# Mutating an antibody Fv against a pyruvate:ferredoxin oxidoreductase core domain

A lysine near the end of the target's last helix marks this site, with a run of glutamates before it and two terminal valines after it. The target is a pyruvate:ferredoxin oxidoreductase core domain-containing protein from a Thermoprotei archaeon, possibly just one domain of it. All structures and binding effects described here come from prediction rather than measurement.

Target sequence: MVMLTWGSVKGPALEALRILRDEGITIGLVHVMWLSPFPANILRDILRGKRIILLENNKTGLFNSLLREHLFIDAHYKILKYDGRPFYPEEIVEEVKKVV

Starting Fv: VH: EVQLVESGGGLVQPGGSLRLSCAASGFTVSDYLMVWVRQAPGKGLEWVAFIKILGGSIYYADTMKGRFTISRDNSKNTLYLQMNSLRAEDTAVYYCTREPSLGDPEGVWGQGTLVTVSS VL: DIQMTQSPSSLSASVGDRVTITCSASSSVYNVYWYQQKPGKSPKPWIYRTSNLESGVPSRFSGSGSGTDFTLTISSLQPEDFATYYCQHKSSTSFTFGQGTKVEIK

Folding the sequences together gives this model.
Amino acid sequence: MVMLTWGSVKGPALEALRILRDEGITIGLVHVMWLSPFPANILRDILRGKRIILLENNKTGLFNSLLREHLFIDAHYKILKYDGRPFYPEEIVEEVKKVV
Amino acid sequence: EVQLVESGGGLVQPGGSLRLSCAASGFTVSDYLMVWVRQAPGKGLEWVAFIKILGGSIYYADTMKGRFTISRDNSKNTLYLQMNSLRAEDTAVYYCTREPSLGDPEGVWGQGTLVTVSS
Amino acid sequence: DIQMTQSPSSLSASVGDRVTITCSASSSVYNVYWYQQKPGKSPKPWIYRTSNLESGVPSRFSGSGSGTDFTLTISSLQPEDFATYYCQHKSSTSFTFGQGTKVEIK
Repeated sequence: MVMLTWGSVKGPALEALRILRDEGITIGLVHVMWLSPFPANILRDILRGKRIILLENNKTGLFNSLLREHLFIDAHYKILKYDGRPFYPEEIVEEVKKVV
Repeated sequence: EVQLVESGGGLVQPGGSLRLSCAASGFTVSDYLMVWVRQAPGKGLEWVAFIKILGGSIYYADTMKGRFTISRDNSKNTLYLQMNSLRAEDTAVYYCTREPSLGDPEGVWGQGTLVTVSS
Repeated sequence: DIQMTQSPSSLSASVGDRVTITCSASSSVYNVYWYQQKPGKSPKPWIYRTSNLESGVPSRFSGSGSGTDFTLTISSLQPEDFATYYCQHKSSTSFTFGQGTKVEIK
């Protein structure tokens, strides 16, 4: 299982994964440095056979749309922040705990 | 429009079995963390079991000791609690709940169904 | 598992009083959740993630705390606030409630 991130959510995501690891939950992080050109071949290989928790700080789900367009996949769970505010690590931890 | 309706409670003898149902409307059960919570008459709240979203991982309170089984039927949009080897201390109102999420911040509780275990 | 202990178990207070309910965890937790329950009714979510009021909860309610010690405070008790209040800890494996605090009219 991996958490998939891009942009500014890397910092909060890393802290959330540290907190989760301290509680016995281990999730890998896949952080994408750029979306254009979309790194389809690399992501296809990295994501193969994995459950995906997408963490994205916009209400439109841009990254998930690019996954659909280029890889023909959806994230298995999406943590979206609709108000445009930064994620706090505790919010990410709480959402992941409901899923895994 | 979101509702949870528990049913299947009633009077049962010690050692008996009962299956509770929680019919959900206005949302899809498998998209949320779902919980059974109980409350003995005049007592506090006690969590019983919950089922997670991905993979359907299931957890029980220690006091249930393998006597209870939570499950869901996605085709009927219904959560279940199978209760076996019932004891007098299992007498309670049983609530079904939908946990809030970042996208749906409201926690939802049903009205509850009463289970009475008496000889 | 983490145990949640509420204090007091019950209290009597008058309209207009400041009321404080405590919730203590057996080991450090990140957040607690509060519920209000009136007799014969299902519990209502009241405060989430320690200090955030649920929709429709009056601003006279507040939550605070960290580590092992958390509080729910009513700044000026109103007639509709007489209820039982429960705190809760949520973990990846358990959803433990405190035993409740009954707030009664004096």

H: and L: mark the binder's heavy and light chains, numbered sequentially rather than by an antibody scheme. Residues without a prefix belong to the target, whose central lysine is Lys98. Each mutant is built on and compared with the baseline, the best design so far.

Mutant 1. H:Ile53 to Pro, H:Pro100 to Ala and L:Asn31 to Ser are together predicted to weaken binding sharply, and the complex cannot be modelled reliably. In the baseline, H:Ile53 of CDR-H2 lies against Tyr77, Lys98 and Val99 and makes a backbone-to-backbone hydrogen bond with Lys98. Proline has no amide hydrogen and may disrupt that pairing. The other mutations could also disturb hydrogen bonds, from the H:Pro100 backbone to Lys98 and from L:Asn31 to Glu90.

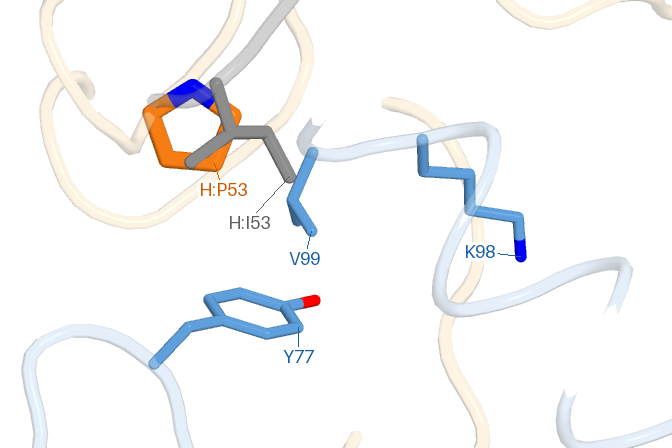
H:Ile53 to Pro beside Tyr77, Lys98 and Val99, with the old side chain gray, the new one orange and target residues blue. Here and below, any dashes link polar atoms that lie close in one sampled model; the text goes by what most predictions agree on, which may be fewer bonds.

Mutant 2. With H:Leu33 to Asp and H:Lys52 to Glu, predicted binding weakens greatly and no dependable pose emerges. Acids might seem suited to a lysine-rich site, but H:Leu33 in CDR-H1 offers Lys98 a nonpolar surface, and H:Lys52 hydrogen-bonds to the backbone of Lys97 and Val100. Glutamate cannot donate such bonds.

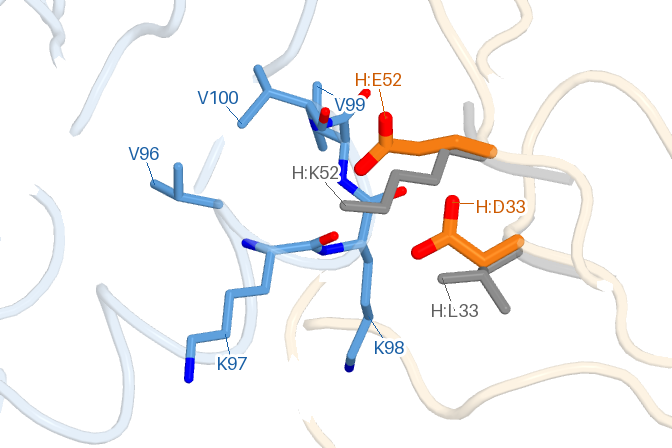
H:Lys52 to Glu and H:Leu33 to Asp near Lys97, Lys98 and Val100, overlaid on the baseline pose.

Mutant 3. H:Leu33 to Lys, H:Leu102 to Asp and L:Ser92 to Gln are predicted to weaken binding severely, leaving the pose uncertain. H:Leu102 in CDR-H3 normally rests against Phe87, Glu91 and Glu95, where aspartate would meet like charges. H:Lys33 could similarly repel Lys98, while L:Gln92 adds bulk beside Lys97.

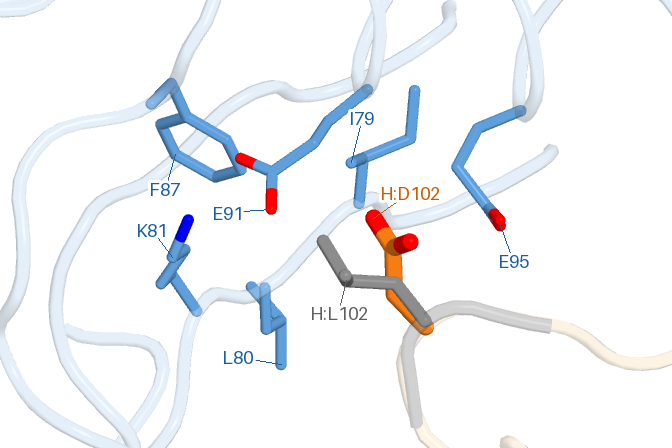
H:Leu102 to Asp near Phe87, Glu91 and Glu95, overlaid on the baseline pose.

Mutant 4. Combining H:Leu33 to Trp, H:Leu54 to Phe and L:Tyr30 to Met is predicted to weaken binding greatly. No trustworthy complex is available to show why. The baseline leucines fit against Lys98 and against His76, Tyr77 and Val99, respectively, and larger rings may crowd those places. The light-chain mutation replaces a ring that touches Ile19.

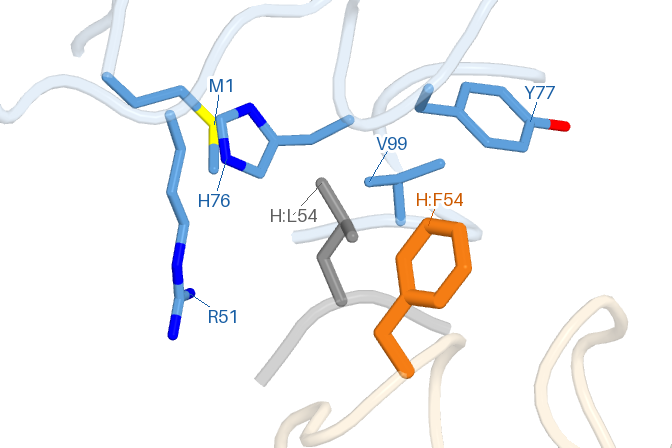
H:Leu54 to Phe near His76, Tyr77 and Val99, overlaid on the baseline pose.

Mutant 5. H:Ile58 to Thr and L:Tyr30 to Met are predicted to strengthen binding greatly, and this mutant becomes the baseline. The contacts do not explain the gain. Neither residue at H:58 in CDR-H2 touches the target consistently, L:Met30 in CDR-L1 gives up Ile19 and only grazes Val93, and H:Lys52 stops resting against Lys98. An indirect effect on loop shape is possible.

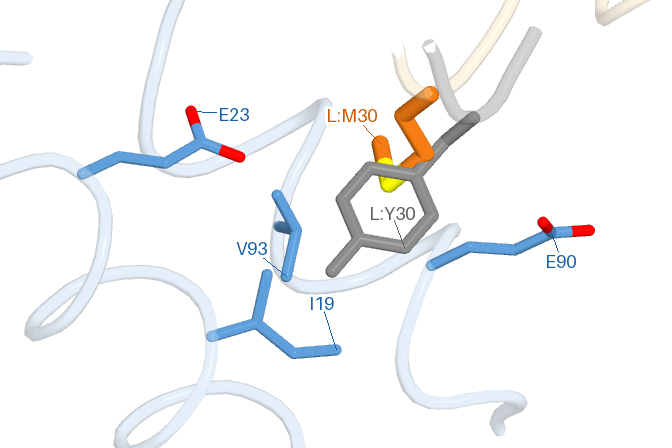
L:Tyr30 to Met with Ile19, Glu90 and Val93.

Mutant 6. H:Glu99 to Tyr, L:Met30 to Tyr and L:Lys90 to Tyr are predicted to strengthen binding, and all three join H:Thr58 in the baseline. H:Tyr99 in CDR-H3 reaches Lys98, where the glutamate had no stable contact. L:Tyr90 in CDR-L3 replaces a lysine that merely brushed Lys97; it lies against Lys97 and Lys98 and hydrogen-bonds to the Lys97 backbone. Aromatic rings suit lysine's long carbon chain, which may explain the gain, though no mutation is isolated. The restored L:Tyr30 now covers Glu90, Val93 and Glu94. L:Asn31 gains contact with Glu94 as L:Tyr33 and L:Arg49 lose theirs, and H:Lys52 leaves Val99.

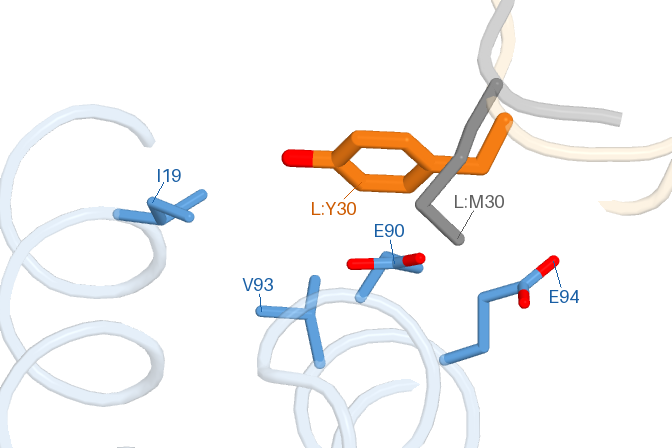
L:Met30 to Tyr with Glu90, Val93 and Glu94, the earlier binder overlaid on the mutant's pose.

Mutant 7. H:Leu102 to Asn, L:Tyr30 to Arg and L:Arg49 to His are predicted to weaken binding substantially. H:Asn102 gains a hydrogen bond to the Leu80 backbone but loses Phe87 and Glu91. L:Arg30 only skims Glu90 and Val93 despite its complementary charge, L:His49 in CDR-L2 hardly reaches Glu94, and L:Asn31 loses its packing there. The new polar bond apparently cannot repay so much lost contact.

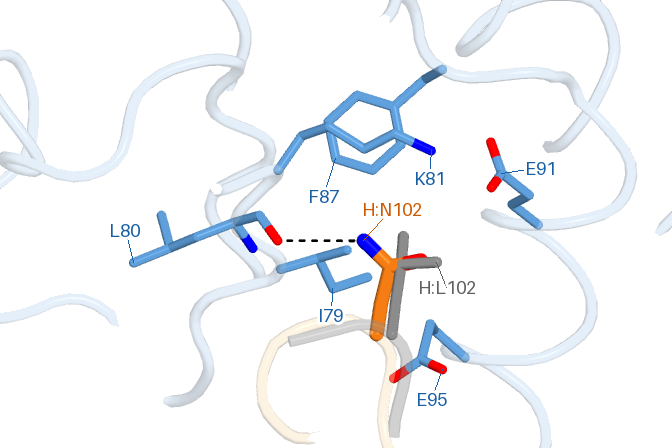
H:Leu102 to Asn with Leu80, Phe87, Glu91 and Glu95.

Mutant 8. For H:Pro100 to Gln, H:Leu102 to Tyr and L:Tyr30 to Phe, the prediction is weaker binding. H:Gln100 keeps the backbone bond to Lys98, and L:Phe30 keeps the tyrosine's partners. H:Tyr102 hydrogen-bonds to Lys81 but no longer meets Phe87. That exchange, or a looser loop without proline, could account for the decline.

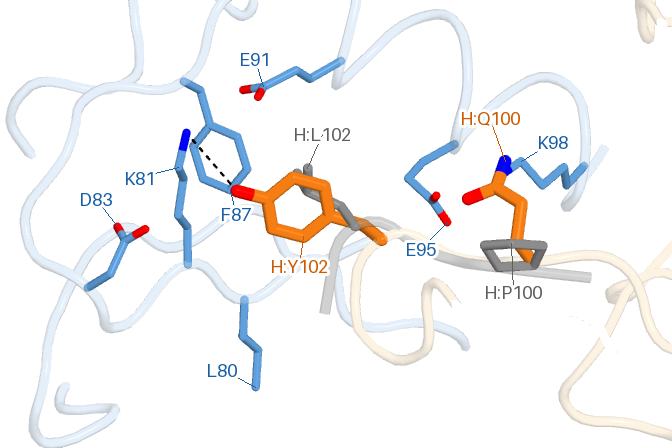
H:Leu102 to Tyr and H:Pro100 to Gln with Lys81, Phe87, Glu95 and Lys98.

Mutant 9. H:Leu102 to Lys with L:Tyr90 to Lys is predicted to weaken binding sharply, and the placement of the Fv becomes uncertain. The reversion removes the ring beside Lys97 and Lys98 and returns a like charge. Earlier baselines dock with L:Lys90, however, so H:Lys102 is also suspect: it may suit the glutamates but replace leucine poorly against Phe87.

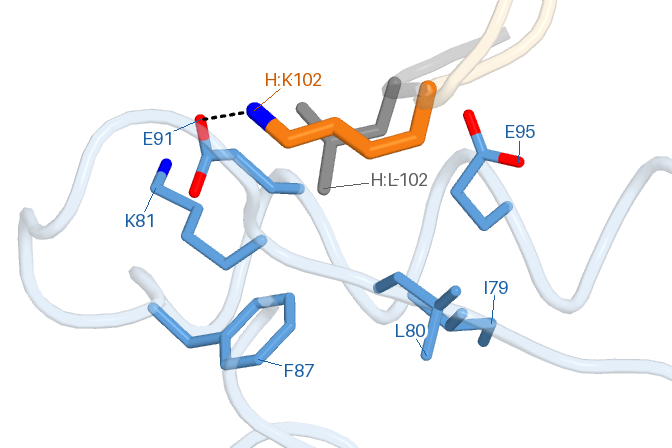
H:Leu102 to Lys near Phe87, Glu91 and Glu95.

Mutant 10. H:Leu33 to Arg and H:Gly55 to Ala give a large predicted weakening of binding, with no reliable pose. Arginine puts bulk and positive charge where leucine meets Lys98. H:Gly55 has only a glancing contact with Arg51, but CDR-H2 may need a backbone shape that glycine adopts more easily than alanine.

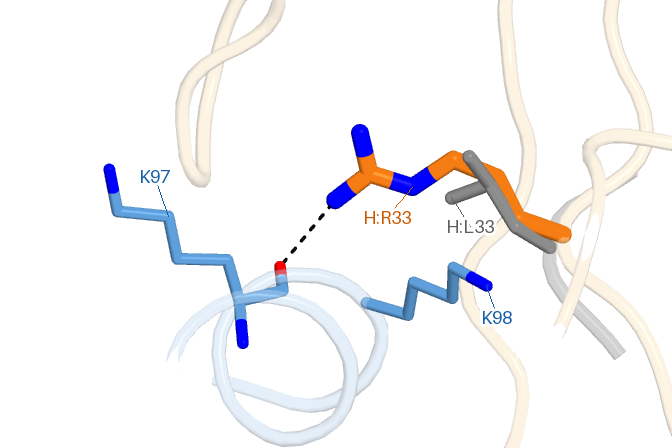
H:Leu33 to Arg near Lys97 and Lys98.

Mutant 11. H:Leu33 to Phe, H:Leu54 to Gly and L:Arg49 to Asn are predicted to weaken binding greatly, and the docking is unresolved. Glycine removes the side chain facing His76, Tyr77 and Val99, while asparagine replaces an arginine only marginally in touch with Glu91. Acidic, basic and aromatic residues at H:33 have now all accompanied a lost pose, suggesting that leucine's size and nonpolar character both matter, although each comes with other mutations.

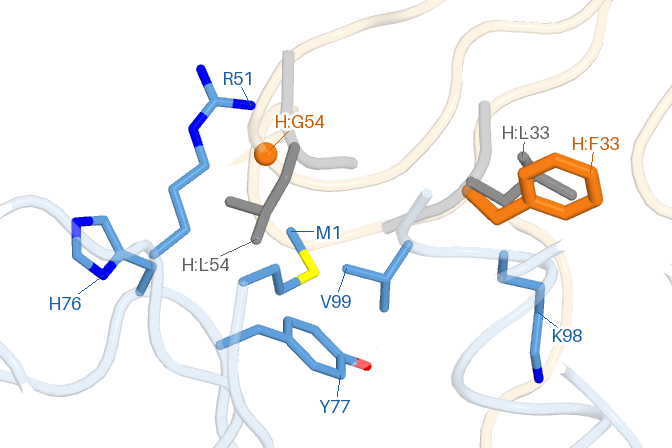
H:Leu54 to Gly and H:Leu33 to Phe near Tyr77, Lys98 and Val99, overlaid on the baseline pose.

Mutant 12. With H:Tyr99 to Asn, H:Gly103 to Pro and L:Ser92 to Thr, binding is predicted to weaken considerably. H:Asn99 scarcely reaches Lys98, L:Thr92 only brushes Ile25 and Lys97, and L:Tyr30 loses Glu94. H:Pro103 settles against Tyr82, and L:Tyr33 regains its hydrogen bond to Glu94, but these gains seem too small to offset the thinner cover over both lysines.

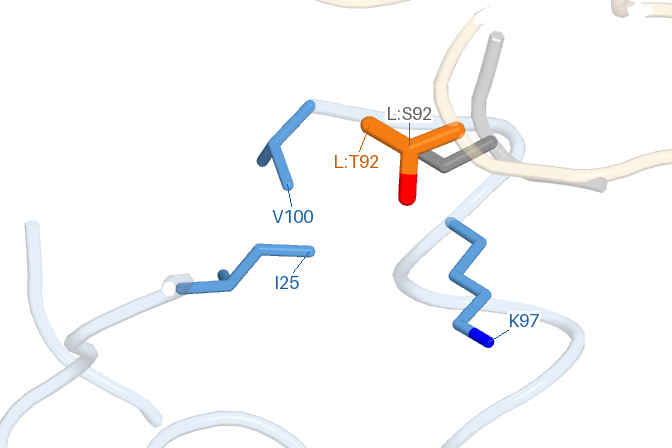
L:Ser92 to Thr with Ile25, Lys97 and Val100.

Mutant 13. H:Leu54 to Asp, H:Ser101 to Trp and H:Gly103 to Trp are predicted to weaken binding. The added contacts do not explain this. H:Asp54 loses His76 but forms a salt bridge with Arg51 and a hydrogen bond to Tyr77. H:Trp101 meets Glu95, Lys98 and Val99, and H:Trp103 lies along Lys78, Ile79 and Leu80, whereas their small predecessors hardly touch the target. Burying a charge or straining CDR-H3 may cost more than these contacts return.

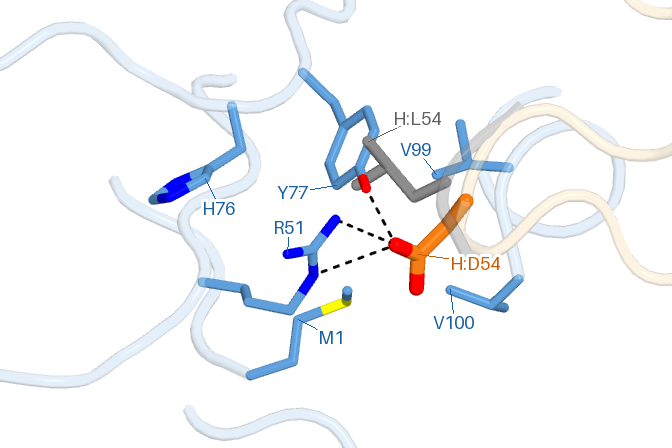
H:Leu54 to Asp with Arg51, His76, Tyr77 and Val99.

Mutant 14. H:Pro100 to Val, H:Leu102 to Asn and L:Arg49 to Ile are predicted to weaken binding by a wide margin. The CDR-H3 backbone bonds to Lys98 and Glu95 survive, but H:Asn102 again lacks Phe87 and Glu91, and L:Ile49 makes no lasting contact. H:Leu54 also loses Tyr77, and L:Asn31 its packing against Glu94. Those backbone bonds seem insufficient without the surrounding side-chain fit.

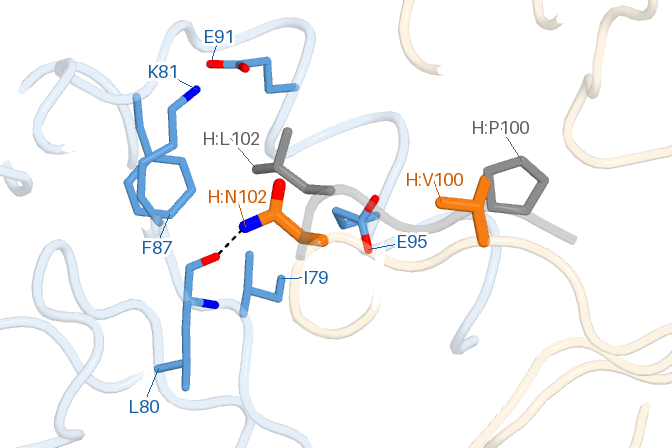
H:Leu102 to Asn and H:Pro100 to Val with Phe87, Glu91 and Glu95.

Mutant 15. H:Leu54 to Tyr, H:Leu102 to Phe and L:Arg49 to Tyr bring a steep predicted weakening of binding. H:Tyr54 trades His76 and Tyr77 for Met1 and Arg51, and H:Phe102 trades Phe87 for Lys81. L:Tyr49 spreads over Glu91, Glu94 and Glu95, hydrogen-bonding to the last, while L:Tyr30 loses Val93 and Glu94 and L:Asn31 no longer packs against Glu94. The larger rings appear to find new partners at the expense of the existing fit.

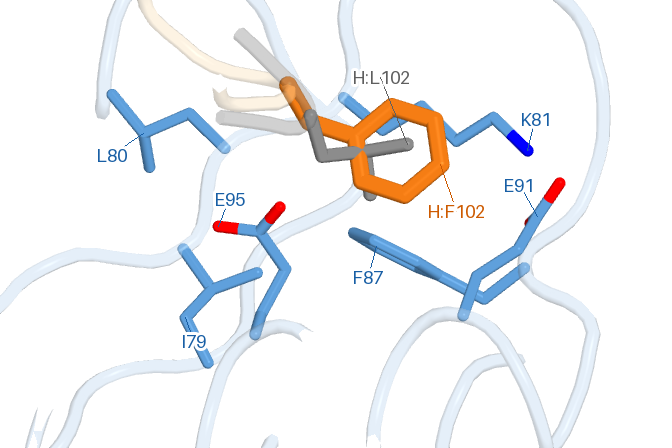
H:Leu102 to Phe with Lys81, Phe87, Glu91 and Glu95.

Mutant 16. H:Ile53 to Pro with H:Leu102 to Gln is predicted to weaken binding severely, with no credible pose. Proline again threatens the backbone pairing with Lys98, and glutamine places a polar group where leucine meets Phe87. Either could be responsible.

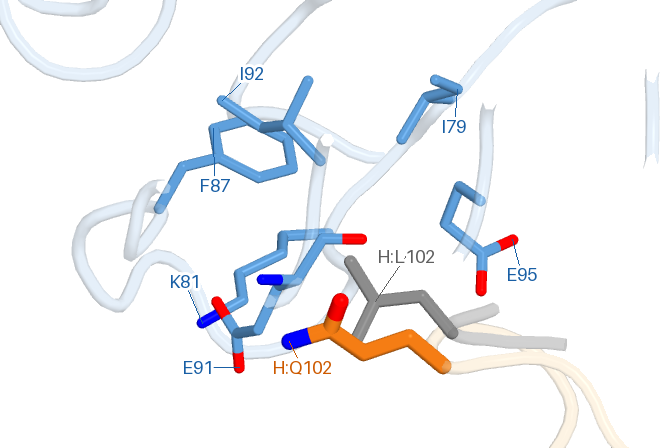
H:Leu102 to Gln near Phe87, Glu91 and Glu95, overlaid on the baseline pose.

The best design overall is mutant 6, which differs from the start by H:Ile58 to Thr, H:Glu99 to Tyr and L:Lys90 to Tyr. Its interface is modelled with confidence, and it is predicted to bind far more strongly than the starting Fv.

Final Fv: VH: EVQLVESGGGLVQPGGSLRLSCAASGFTVSDYLMVWVRQAPGKGLEWVAFIKILGGSTYYADTMKGRFTISRDNSKNTLYLQMNSLRAEDTAVYYCTRYPSLGDPEGVWGQGTLVTVSS VL: DIQMTQSPSSLSASVGDRVTITCSASSSVYNVYWYQQKPGKSPKPWIYRTSNLESGVPSRFSGSGSGTDFTLTISSLQPEDFATYYCQHYSSTSFTFGQGTKVEIK

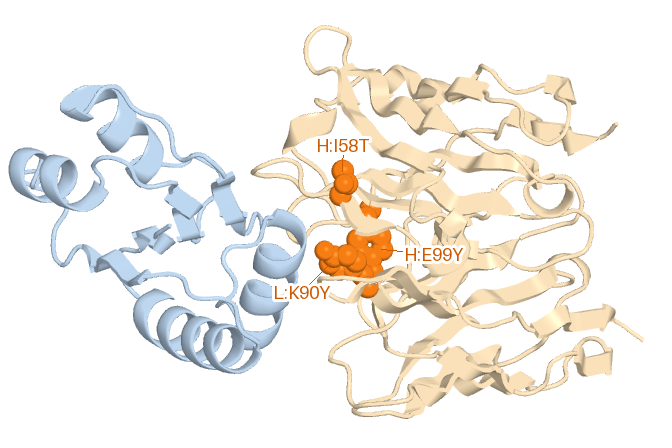
The whole final complex, with the target pale blue, the binder pale orange and side chains that differ from the start as orange spheres.

For this target, the predictions favor uncharged side chains around Lys97 and Lys98: leucine at H:33, tyrosines at H:99 and L:90, and a small serine at L:92. They favor a CDR-H2 that grips the target's terminal backbone, with H:Lys52 bonding to Lys97 and Val100, and the aliphatic H:Ile53 and H:Leu54 pairing with Lys98 and Val99 while covering Tyr77. H:Thr58 accompanies the preferred designs without an evident contact.

Along the acidic stretch of the helix, the models prefer leucine at H:102, the only residue tried there that is seen to meet Phe87, with the backbones of H:Pro100 and H:Leu102 bonding to Lys98 and Glu95. L:Tyr30 covers Glu90, Val93 and Glu94, and L:Asn31 hydrogen-bonds to Glu94.

The predictions argue against proline at H:53, charged or aromatic residues at H:33, and replacing H:Leu54, H:Leu102 or L:Arg49. Because every mutant combines mutations, these preferences are inferences, but they suggest preserving the close fit before reaching for an extra hydrogen bond, salt bridge or ring.